The binder covers a patch on the redox-sensing transcriptional repressor Rex from Synergistaceae where two helices and an adjoining loop present exposed leucines bordered by acidic side chains.

Target sequence: MDDAKPLSISRQSLQRMPIYLENLKKLRAAGKSHVSAAFLAGELGLHPVQVRKDLAAVSSVDGNPRIGFALAGLIEDMEDFLGCNNANEAVVVGVGNLGRALLSYKNFAGYGLSIIAGFDSDPAVAGTTVHGKEIFSASRITELCGRFGVHIGIITTPASSAQEVCDAMLLGGIKAIWNFAPLHLNIPDDIIITNENLAASFAALSGRLRQQRDAPKL

Starting binder sequence: GSPEARREVRRLKRIVRRAKRRMREIYRALRRVRGPLSPEEQAALDEFRDLGLEVTKIYYENLEGFGREAYNAFHHYFARRYNRLVRAQ

Predicted complex (target, then binder):
């Protein structure tokens, strides 16, 4: 664990790193041995200066001006930076359509995430399996999070039950929450949380489009 | 800040004090038990959990009256002790 980085890595830069990694792996699979920041930026619709800074911040080896970065080394450095080589077990609460999709998603393992079980309050769902993962009764969230020693919880329940689920998970030892329910969760200060709100993301997109259409031409 | 709001906070503080006292009593009774719990001991552990969740909710619904530092401290206290009791089984 790095105590503090001499350089401040922005949230936006950190969010781009997984996208870089995915594309670097595709290039390696296609037989490429090197990549330039300019090429990667073109593929992703990003500014080359920003991509160059991002890659330089992660790479243990300087890029070659003529041929770019060696893919194998850059991929390894990016995986180490993101913690993809560390196994992190998680559970999902809410086994509706989104919860099932997350339980079935194979690419999480490449980022060091393993979803090991699910929870649901519906007795028709509890006791079943999804993609080889057992689904337990929601009444057992606290008990089993504690017994498993799991620190990451994913919330895909309706908003009406999300705070109760959150409380149960935190009591069971969860330290990091990936929340898909569309509400503000009350959590202690030392709990890590990432909130996803697909409807809000669409509303922001729609608003930006409306502003573009309503703005006077320059 | 209304008189009604201050009376409600005082009422909630009494509830929290009573709940925390009961939680301490249960913890002292269960902390030395190893292996499977009797039905009475399991009921006490369930009561400990339920009281802790109730107090947690009172705290974050009433942060102005209780304070965020108290809420954070209670969470840490509650989670650590509950997990210790569960793992001792």
């Amino acid at each position: 664990m790095d105590d503090a980085k001499p350089l401040s890595i922005s949230r936006q830069s950190l969010q781009r790193m997984p996208i870089y990694l995915e594309n670097l792996k595709k290039l390696r699979a296609a037989g490429k041995s090197h990549v330039s920041a300019a090429f990667l930026a073109g593929e992703l619709g990003l500014h080359p200066v920003q991509v160059r800074k991002d890659l330089a911040a992660v790479s243990s080896v300087d890029g070659n001006p003529r041929i770019g970065f060696a893919l194998a080394g850059l991929i390894e450095d990016m995986e180490d930076f993101l913690g993809c080589n560390n196994a992190n077990e998680a559970v999902v609460v809410g086994v509706g359509n989104l919860g099932r999709a997350l339980l079935s998603y194979k690419n999480f393992a490449g980022y060091g995430l393993s979803i090991i079980a699910g929870f649901d309050s519906d007795p028709a769902v509890a006791g079943t399996t999804v993609h080889g993962k057992e689904i337990f009764s929601a009444s057992r969230i606290t008990e089993l999070c504690g017994r498993f020693g799991v620190h990451i919880g994913i919330i895909t329940t309706p908003a009406s039950s999300a705070q109760e689920v959150c409380d149960a998970m935190l009591l069971g030892g969860i330290k990091a929450i990936w929340n898909f329910a569309p509400l503000h969760l009350n959590i202690p200060d030392d709990i890590i949380i990432t909130n996803e709100n697909l409807a809000a993301s669409f509303a922001a997109l729609s608003g930006r489009l409306r502003q573009q259409r309503d703005a006077p031409k320059l | 800040g209304s008189p009604e709001a201050r009376r409600e906070v005082r009422r909630l503080k009494r509830i929290v004090r009573r709940a925390k006292r009961r939680m301490r009593e249960i913890y002292r009774a269960l902390r030395r038990v190893r292996g499977p719990l009797s039905p009475e001991e399991q009921a006490a552990l369930d009561e400990f959990r339920d009281l802790g969740l109730e107090v947690t909710k009172i705290y974050y619904e009433n942060l102005e009256g209780f304070g965020r530092e108290a809420y954070n401290a209670f969470h840490h206290y509650f989670a650590r002790r509950y997990n210790r009791l569960v793992r001792a089984q």

The binder has 89 residues, so all higher residue numbers belong to the target. Its second helix lies against target Asp167 and Leu171, while its third runs from the target's Asn186–Asp189 loop past Leu171 to Arg147. All structures and binding outcomes here are computed, not measured.

## Round 1: Arg68Phe, Ala79Trp

The Arg68Phe and Ala79Trp variant may well bind far less tightly than the starting design, by prediction. Binder Arg68 forms a salt bridge with target Asp189, and Ala79 rests against Leu171. Phenylalanine cannot pair with an acid and tryptophan may crowd the leucine, but the variant has no reliable pose to confirm either effect.

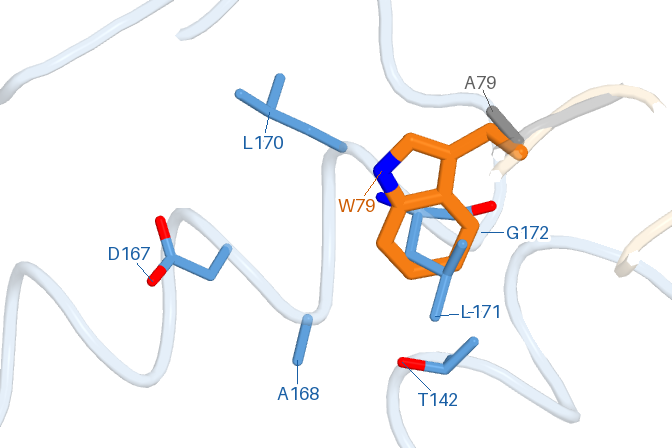
Ala79Trp overlaid on the earlier pose near target Leu170 and Leu171, with the old side chain gray, the new orange and target residues blue. The close-ups each come from a single predicted structure, whose polar contacts are dashed; only those that persist from model to model count as bonds in the text.

## Round 2: Arg68Glu, Val86Ala

With Arg68Glu and Val86Ala, predicted affinity comes out far behind the start. No dependable complex emerges. Glutamate might repel target Asp189, while alanine shortens the side chain that meets Arg147.

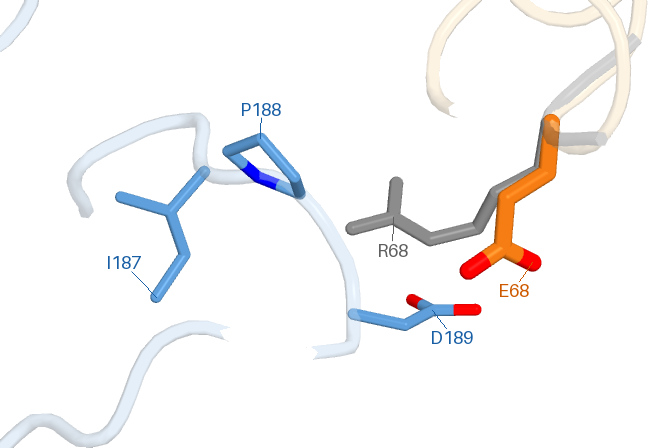
Arg68Glu overlaid on the earlier pose beside target Ile187, Pro188 and Asp189.

## Round 3: Arg31Lys, Tyr60Arg

Under Arg31Lys and Tyr60Arg, the interface is expected to become stronger, and this variant becomes the working design. Arg60 keeps the tyrosine's contacts with target Gln163, Asp167 and Asn186, but turns the hydrogen bond to Asp167 into a salt bridge. Charge pairing plausibly helps, and position 31 has no lasting target contact, though neither swap is tested separately.

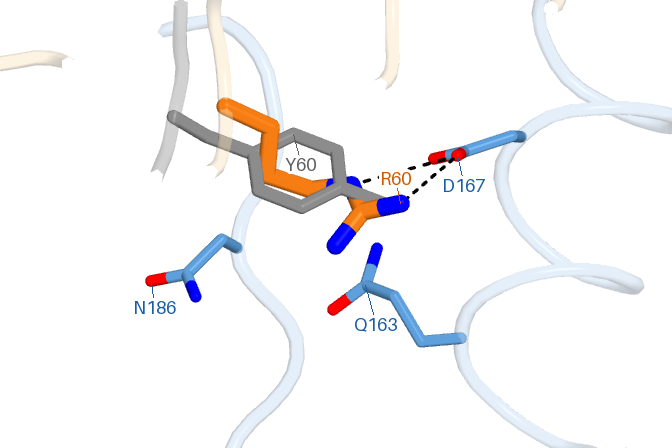
Tyr60Arg among target Gln163, Asp167 and Asn186.

## Round 4: Tyr71Lys, His75Tyr

Taken together, Tyr71Lys and His75Tyr appear to disfavor binding in the model and are dropped. Tyr75 meets target Leu170 and Pro188 as histidine does. Lys71 gains a salt bridge to Asp167 but gives up the ring's packing against Ile187 and Pro188, and binder Lys57 loses its bridge to Glu164. The new ion pair may not repay those losses.

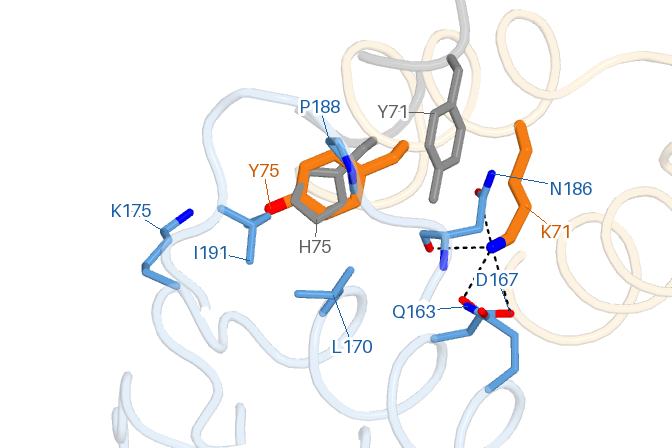
Tyr71Lys and His75Tyr near target Asp167, Leu170, Asn186 and Pro188.

## Round 5: Arg60Val, Tyr71Ser

As a result of Arg60Val and Tyr71Ser, much predicted affinity is lost. The variant cannot be placed with confidence. Valine cannot bridge to target Asp167, and serine is probably too small to cover Ile187 and Pro188.

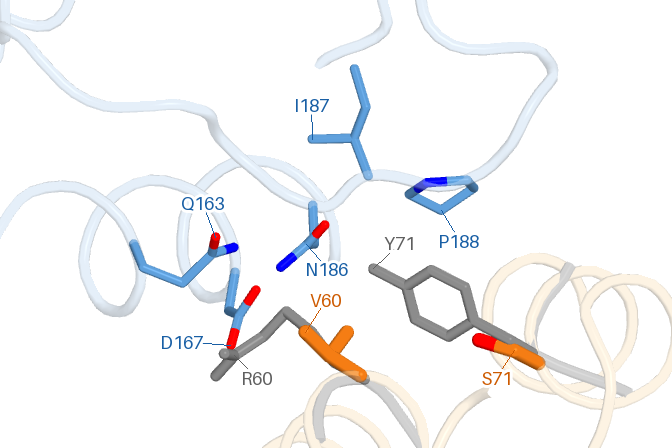
Arg60Val and Tyr71Ser overlaid on the earlier pose near target Asp167, Ile187 and Pro188.

## Round 6: Phe78Leu, Arg81Gly

With Phe78Leu and Arg81Gly, the binder is predicted to bind more strongly than the working design, and both swaps carry forward. Phe78 only grazes target Leu171, and neither Leu78 nor either residue at 81 holds a contact. Binder Arg49 and Tyr82 now reach Leu171, while Ala79 and Asn83 lose contacts with it. Any benefit seems indirect.

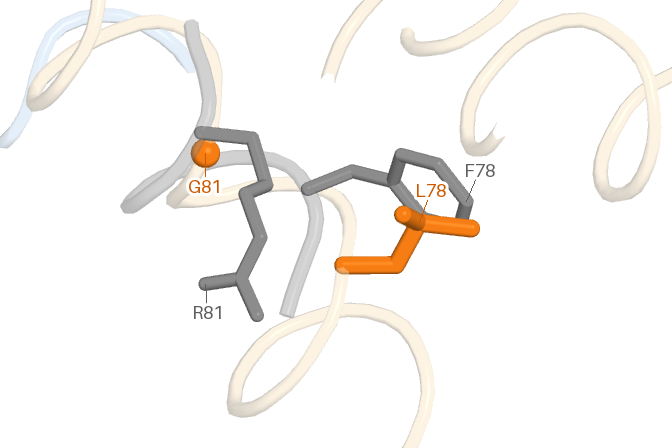
Phe78Leu and Arg81Gly, with no target residue near enough to draw.

## Round 7: Leu53Phe, Tyr71Leu

The modelled Leu53Phe and Tyr71Leu variant may well bind far less tightly than the working design. Its pose is uncertain. Leu53 nestles against target Asp167, Ala168 and Leu171, where a rigid ring may fit poorly, and leucine at 71 lacks a hydroxyl to bond with the Asn186 backbone.

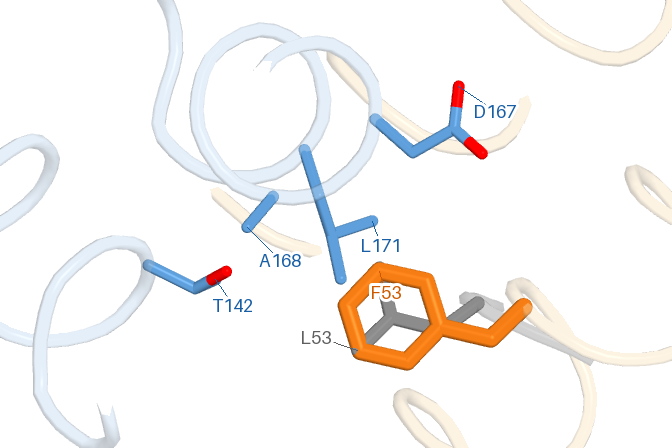
Leu53Phe near target Asp167, Ala168 and Leu171.

## Round 8: Arg68Leu, Tyr82Ala

The computed affinity of the Arg68Leu and Tyr82Ala variant comes out far behind the working design. Arg68 bonds with target Asn186, Ile187 and Asp189, while Tyr82 covers Thr142, Glu143 and Leu171. The swaps may loosen both ends of the interface, though there is no trustworthy pose to show it.

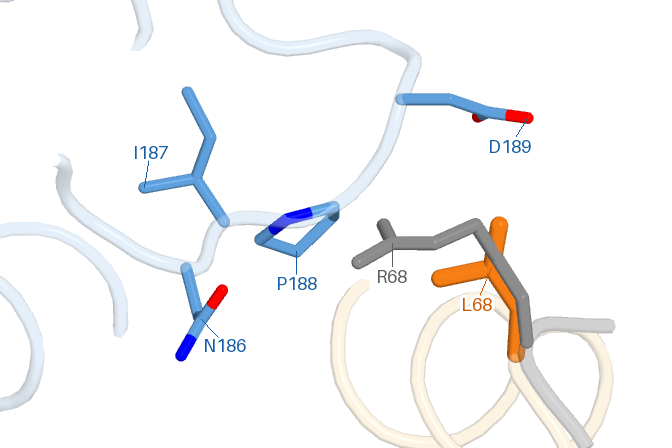
Arg68Leu beside the target's Asn186–Asp189 loop.

## Round 9: Pro39Ala, Arg49Lys

Under Pro39Ala and Arg49Lys, the predicted interface stays about as strong, and neither swap is kept. Position 39 has no stable target contact. Lys49 retains the arginine's contact with target Thr142 but not Leu171, suggesting that another long, positive side chain can serve here.

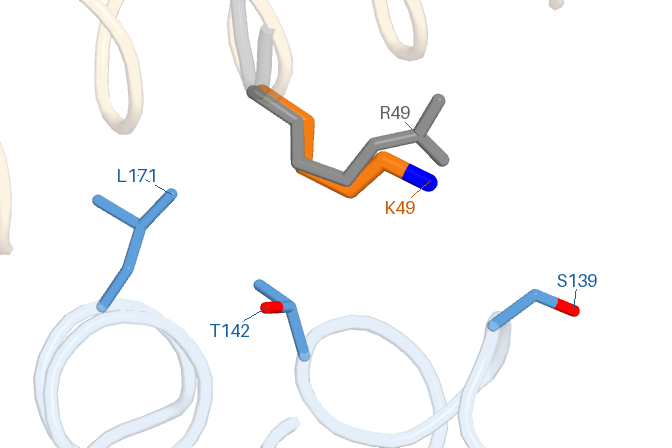
Arg49Lys near target Ser139, Thr142 and Leu171.

## Round 10: Arg49Glu, Leu53Phe

Together, Arg49Glu and Leu53Phe appear to disfavor binding strongly in the prediction. Glu49 still touches target Thr142, and Phe53 still meets Asp167 and Ala168, but both lose Leu171, which binder Leu78 picks up. Poorer packing there, or added negative charge near an acidic surface, could be responsible.

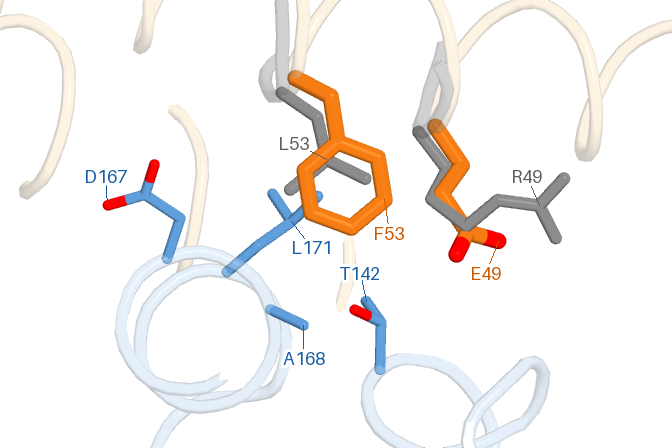
Arg49Glu and Leu53Phe near target Thr142, Asp167, Ala168 and Leu171.

## Round 11: Arg60Lys, Arg68His

Arg60Lys and Arg68His bring a large loss of computed affinity. Lys60 preserves the salt bridge to target Asp167. His68 keeps a hydrogen bond to Asn186 but loses Ile187 and Asp189, and binder Tyr71 loses its bond to the Asn186 backbone. A looser hold on the loop is one plausible cause.

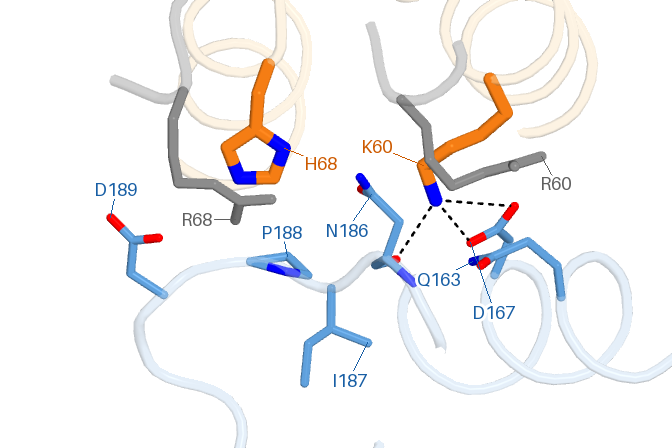
Arg60Lys and Arg68His near target Asp167, Asn186 and Asp189.

## Round 12: Gly1Met, Met23Leu

Carrying Gly1Met and Met23Leu, the binder is expected to bind more strongly, and both swaps join the working design. Neither the terminal residue nor position 23, in the first helix, steadily touches the target before or after. Elsewhere, binder His76 gains a hydrogen bond to target Asp190, and Leu78 and Asn83 engage Leu171, while other contacts lapse. How the swaps produce this is unclear.

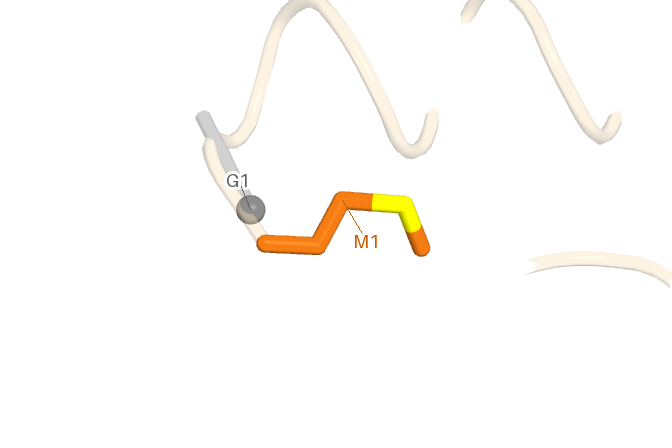
Gly1Met, with no target residue near enough to draw.

## Round 13: Arg49Glu, Arg60Leu

By prediction, the Arg49Glu and Arg60Leu variant may well bind far less tightly than the working design. It finds no convincing pose. Leucine cannot pair with target Asp167, and glutamate reverses the charge beside Thr142 and Leu171, so the binder probably complements this acidic patch less well.

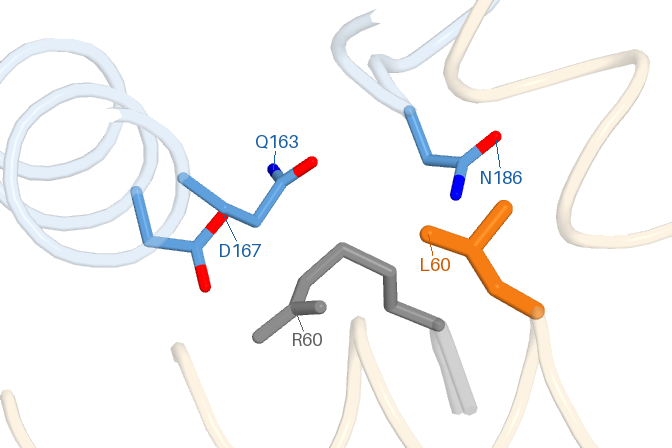
Arg60Leu overlaid on the earlier pose near target Gln163, Asp167 and Asn186.

## Round 14: Arg68Pro, Leu78Val

With Arg68Pro and Leu78Val, modelled affinity comes out about even, and the working design stands. Val78 keeps the contact with target Leu171, but Pro68 gives up the bonds to Ile187 and Asp189. The contacts do not explain this tolerance. Arg68 thus seems dispensable in some settings, and earlier losses may owe much to the accompanying swaps.

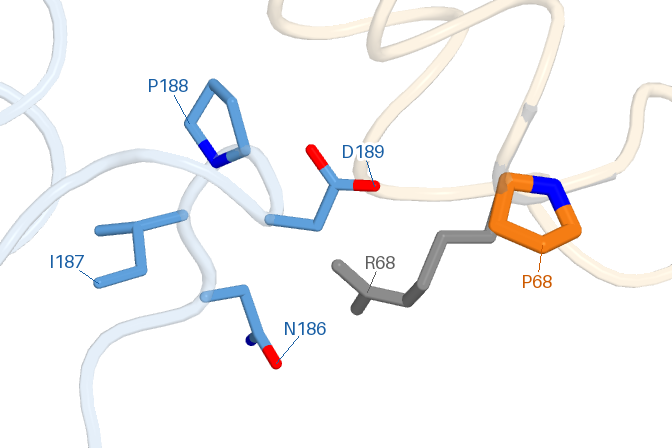
Arg68Pro beside the target's Asn186–Asp189 loop.

## Round 15: Arg49Tyr, His76Asn

Under Arg49Tyr and His76Asn, the interface is predicted to become much weaker. Tyr49 keeps contact with target Thr142 and Leu171, even adding a hydrogen bond to Thr142, but carries no charge. Asn76 loses the histidine's hydrogen bond to Asp190 and scarcely reaches it. Either loss could outweigh the new bond.

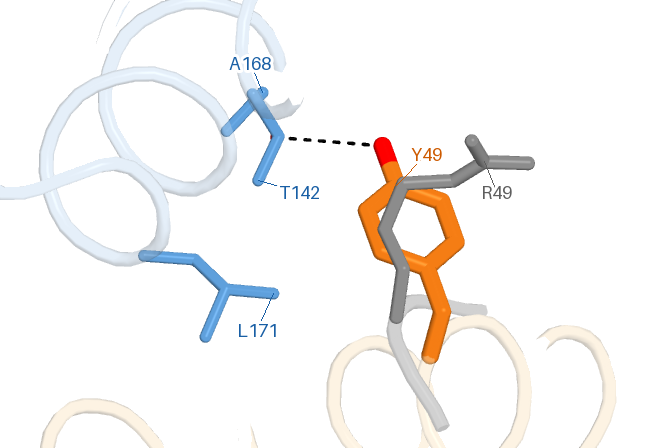
Arg49Tyr near target Thr142, Ala168 and Leu171.

## Round 16: Tyr82Phe, Val86Ile

Taken together, Tyr82Phe and Val86Ile appear roughly binding-neutral in the model and are not adopted. Phe82 covers target Thr142, Glu143 and Leu171 as tyrosine does, suggesting that the ring matters more than the hydroxyl. Ile86 keeps the contact with Arg147 and adds Gly146 without evident benefit.

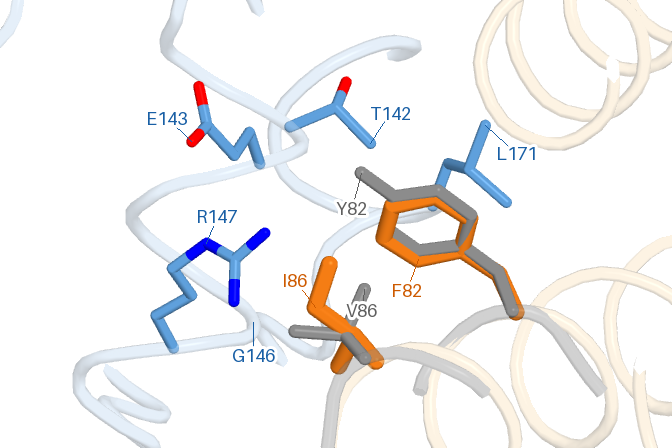
Tyr82Phe and Val86Ile near target Thr142, Glu143, Gly146, Arg147 and Leu171.

## What the surface favors

The best design is that of round 12, predicted to bind far better than the start. It carries Gly1Met, Met23Leu, Arg31Lys, Tyr60Arg, Phe78Leu and Arg81Gly.

Final binder sequence: MSPEARREVRRLKRIVRRAKRRLREIYRALKRVRGPLSPEEQAALDEFRDLGLEVTKIYRENLEGFGREAYNAFHHYLARGYNRLVRAQ

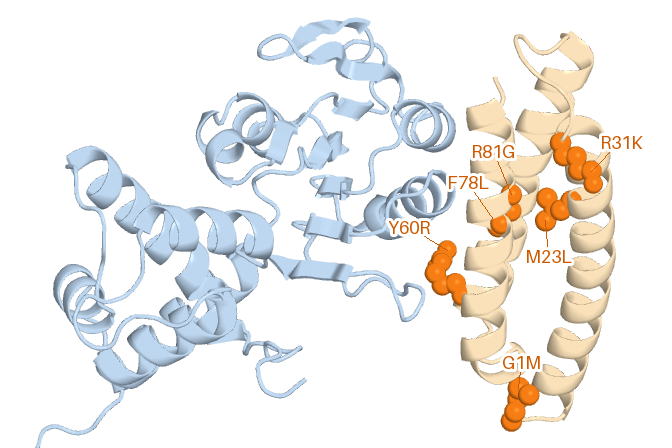
The final complex, with the target pale blue, the binder pale orange and side chains that differ from the start as orange spheres.

The predictions favor long, positive side chains along the binder's second helix: Arg60 against target Asp167, Lys57 against Glu164, and arginine or lysine at 49. Around target Leu171 they favor Leu53, an aliphatic residue at 78, a small Ala79 and an aromatic ring at 82. Along the target's loop, the favored design combines packing from Tyr71 and His75 with hydrogen bonds from Tyr71, Asn72 and His76. Arginine suits position 68, where proline is the only replacement seen in a tolerated variant.

The predictions disfavor variants with glutamate or tyrosine at 49, aliphatic residues at 60, bulky rings at 53 or 79, or no ring at 71, 76 or 82. Because every swap is tested with a partner, each of these preferences remains an inference.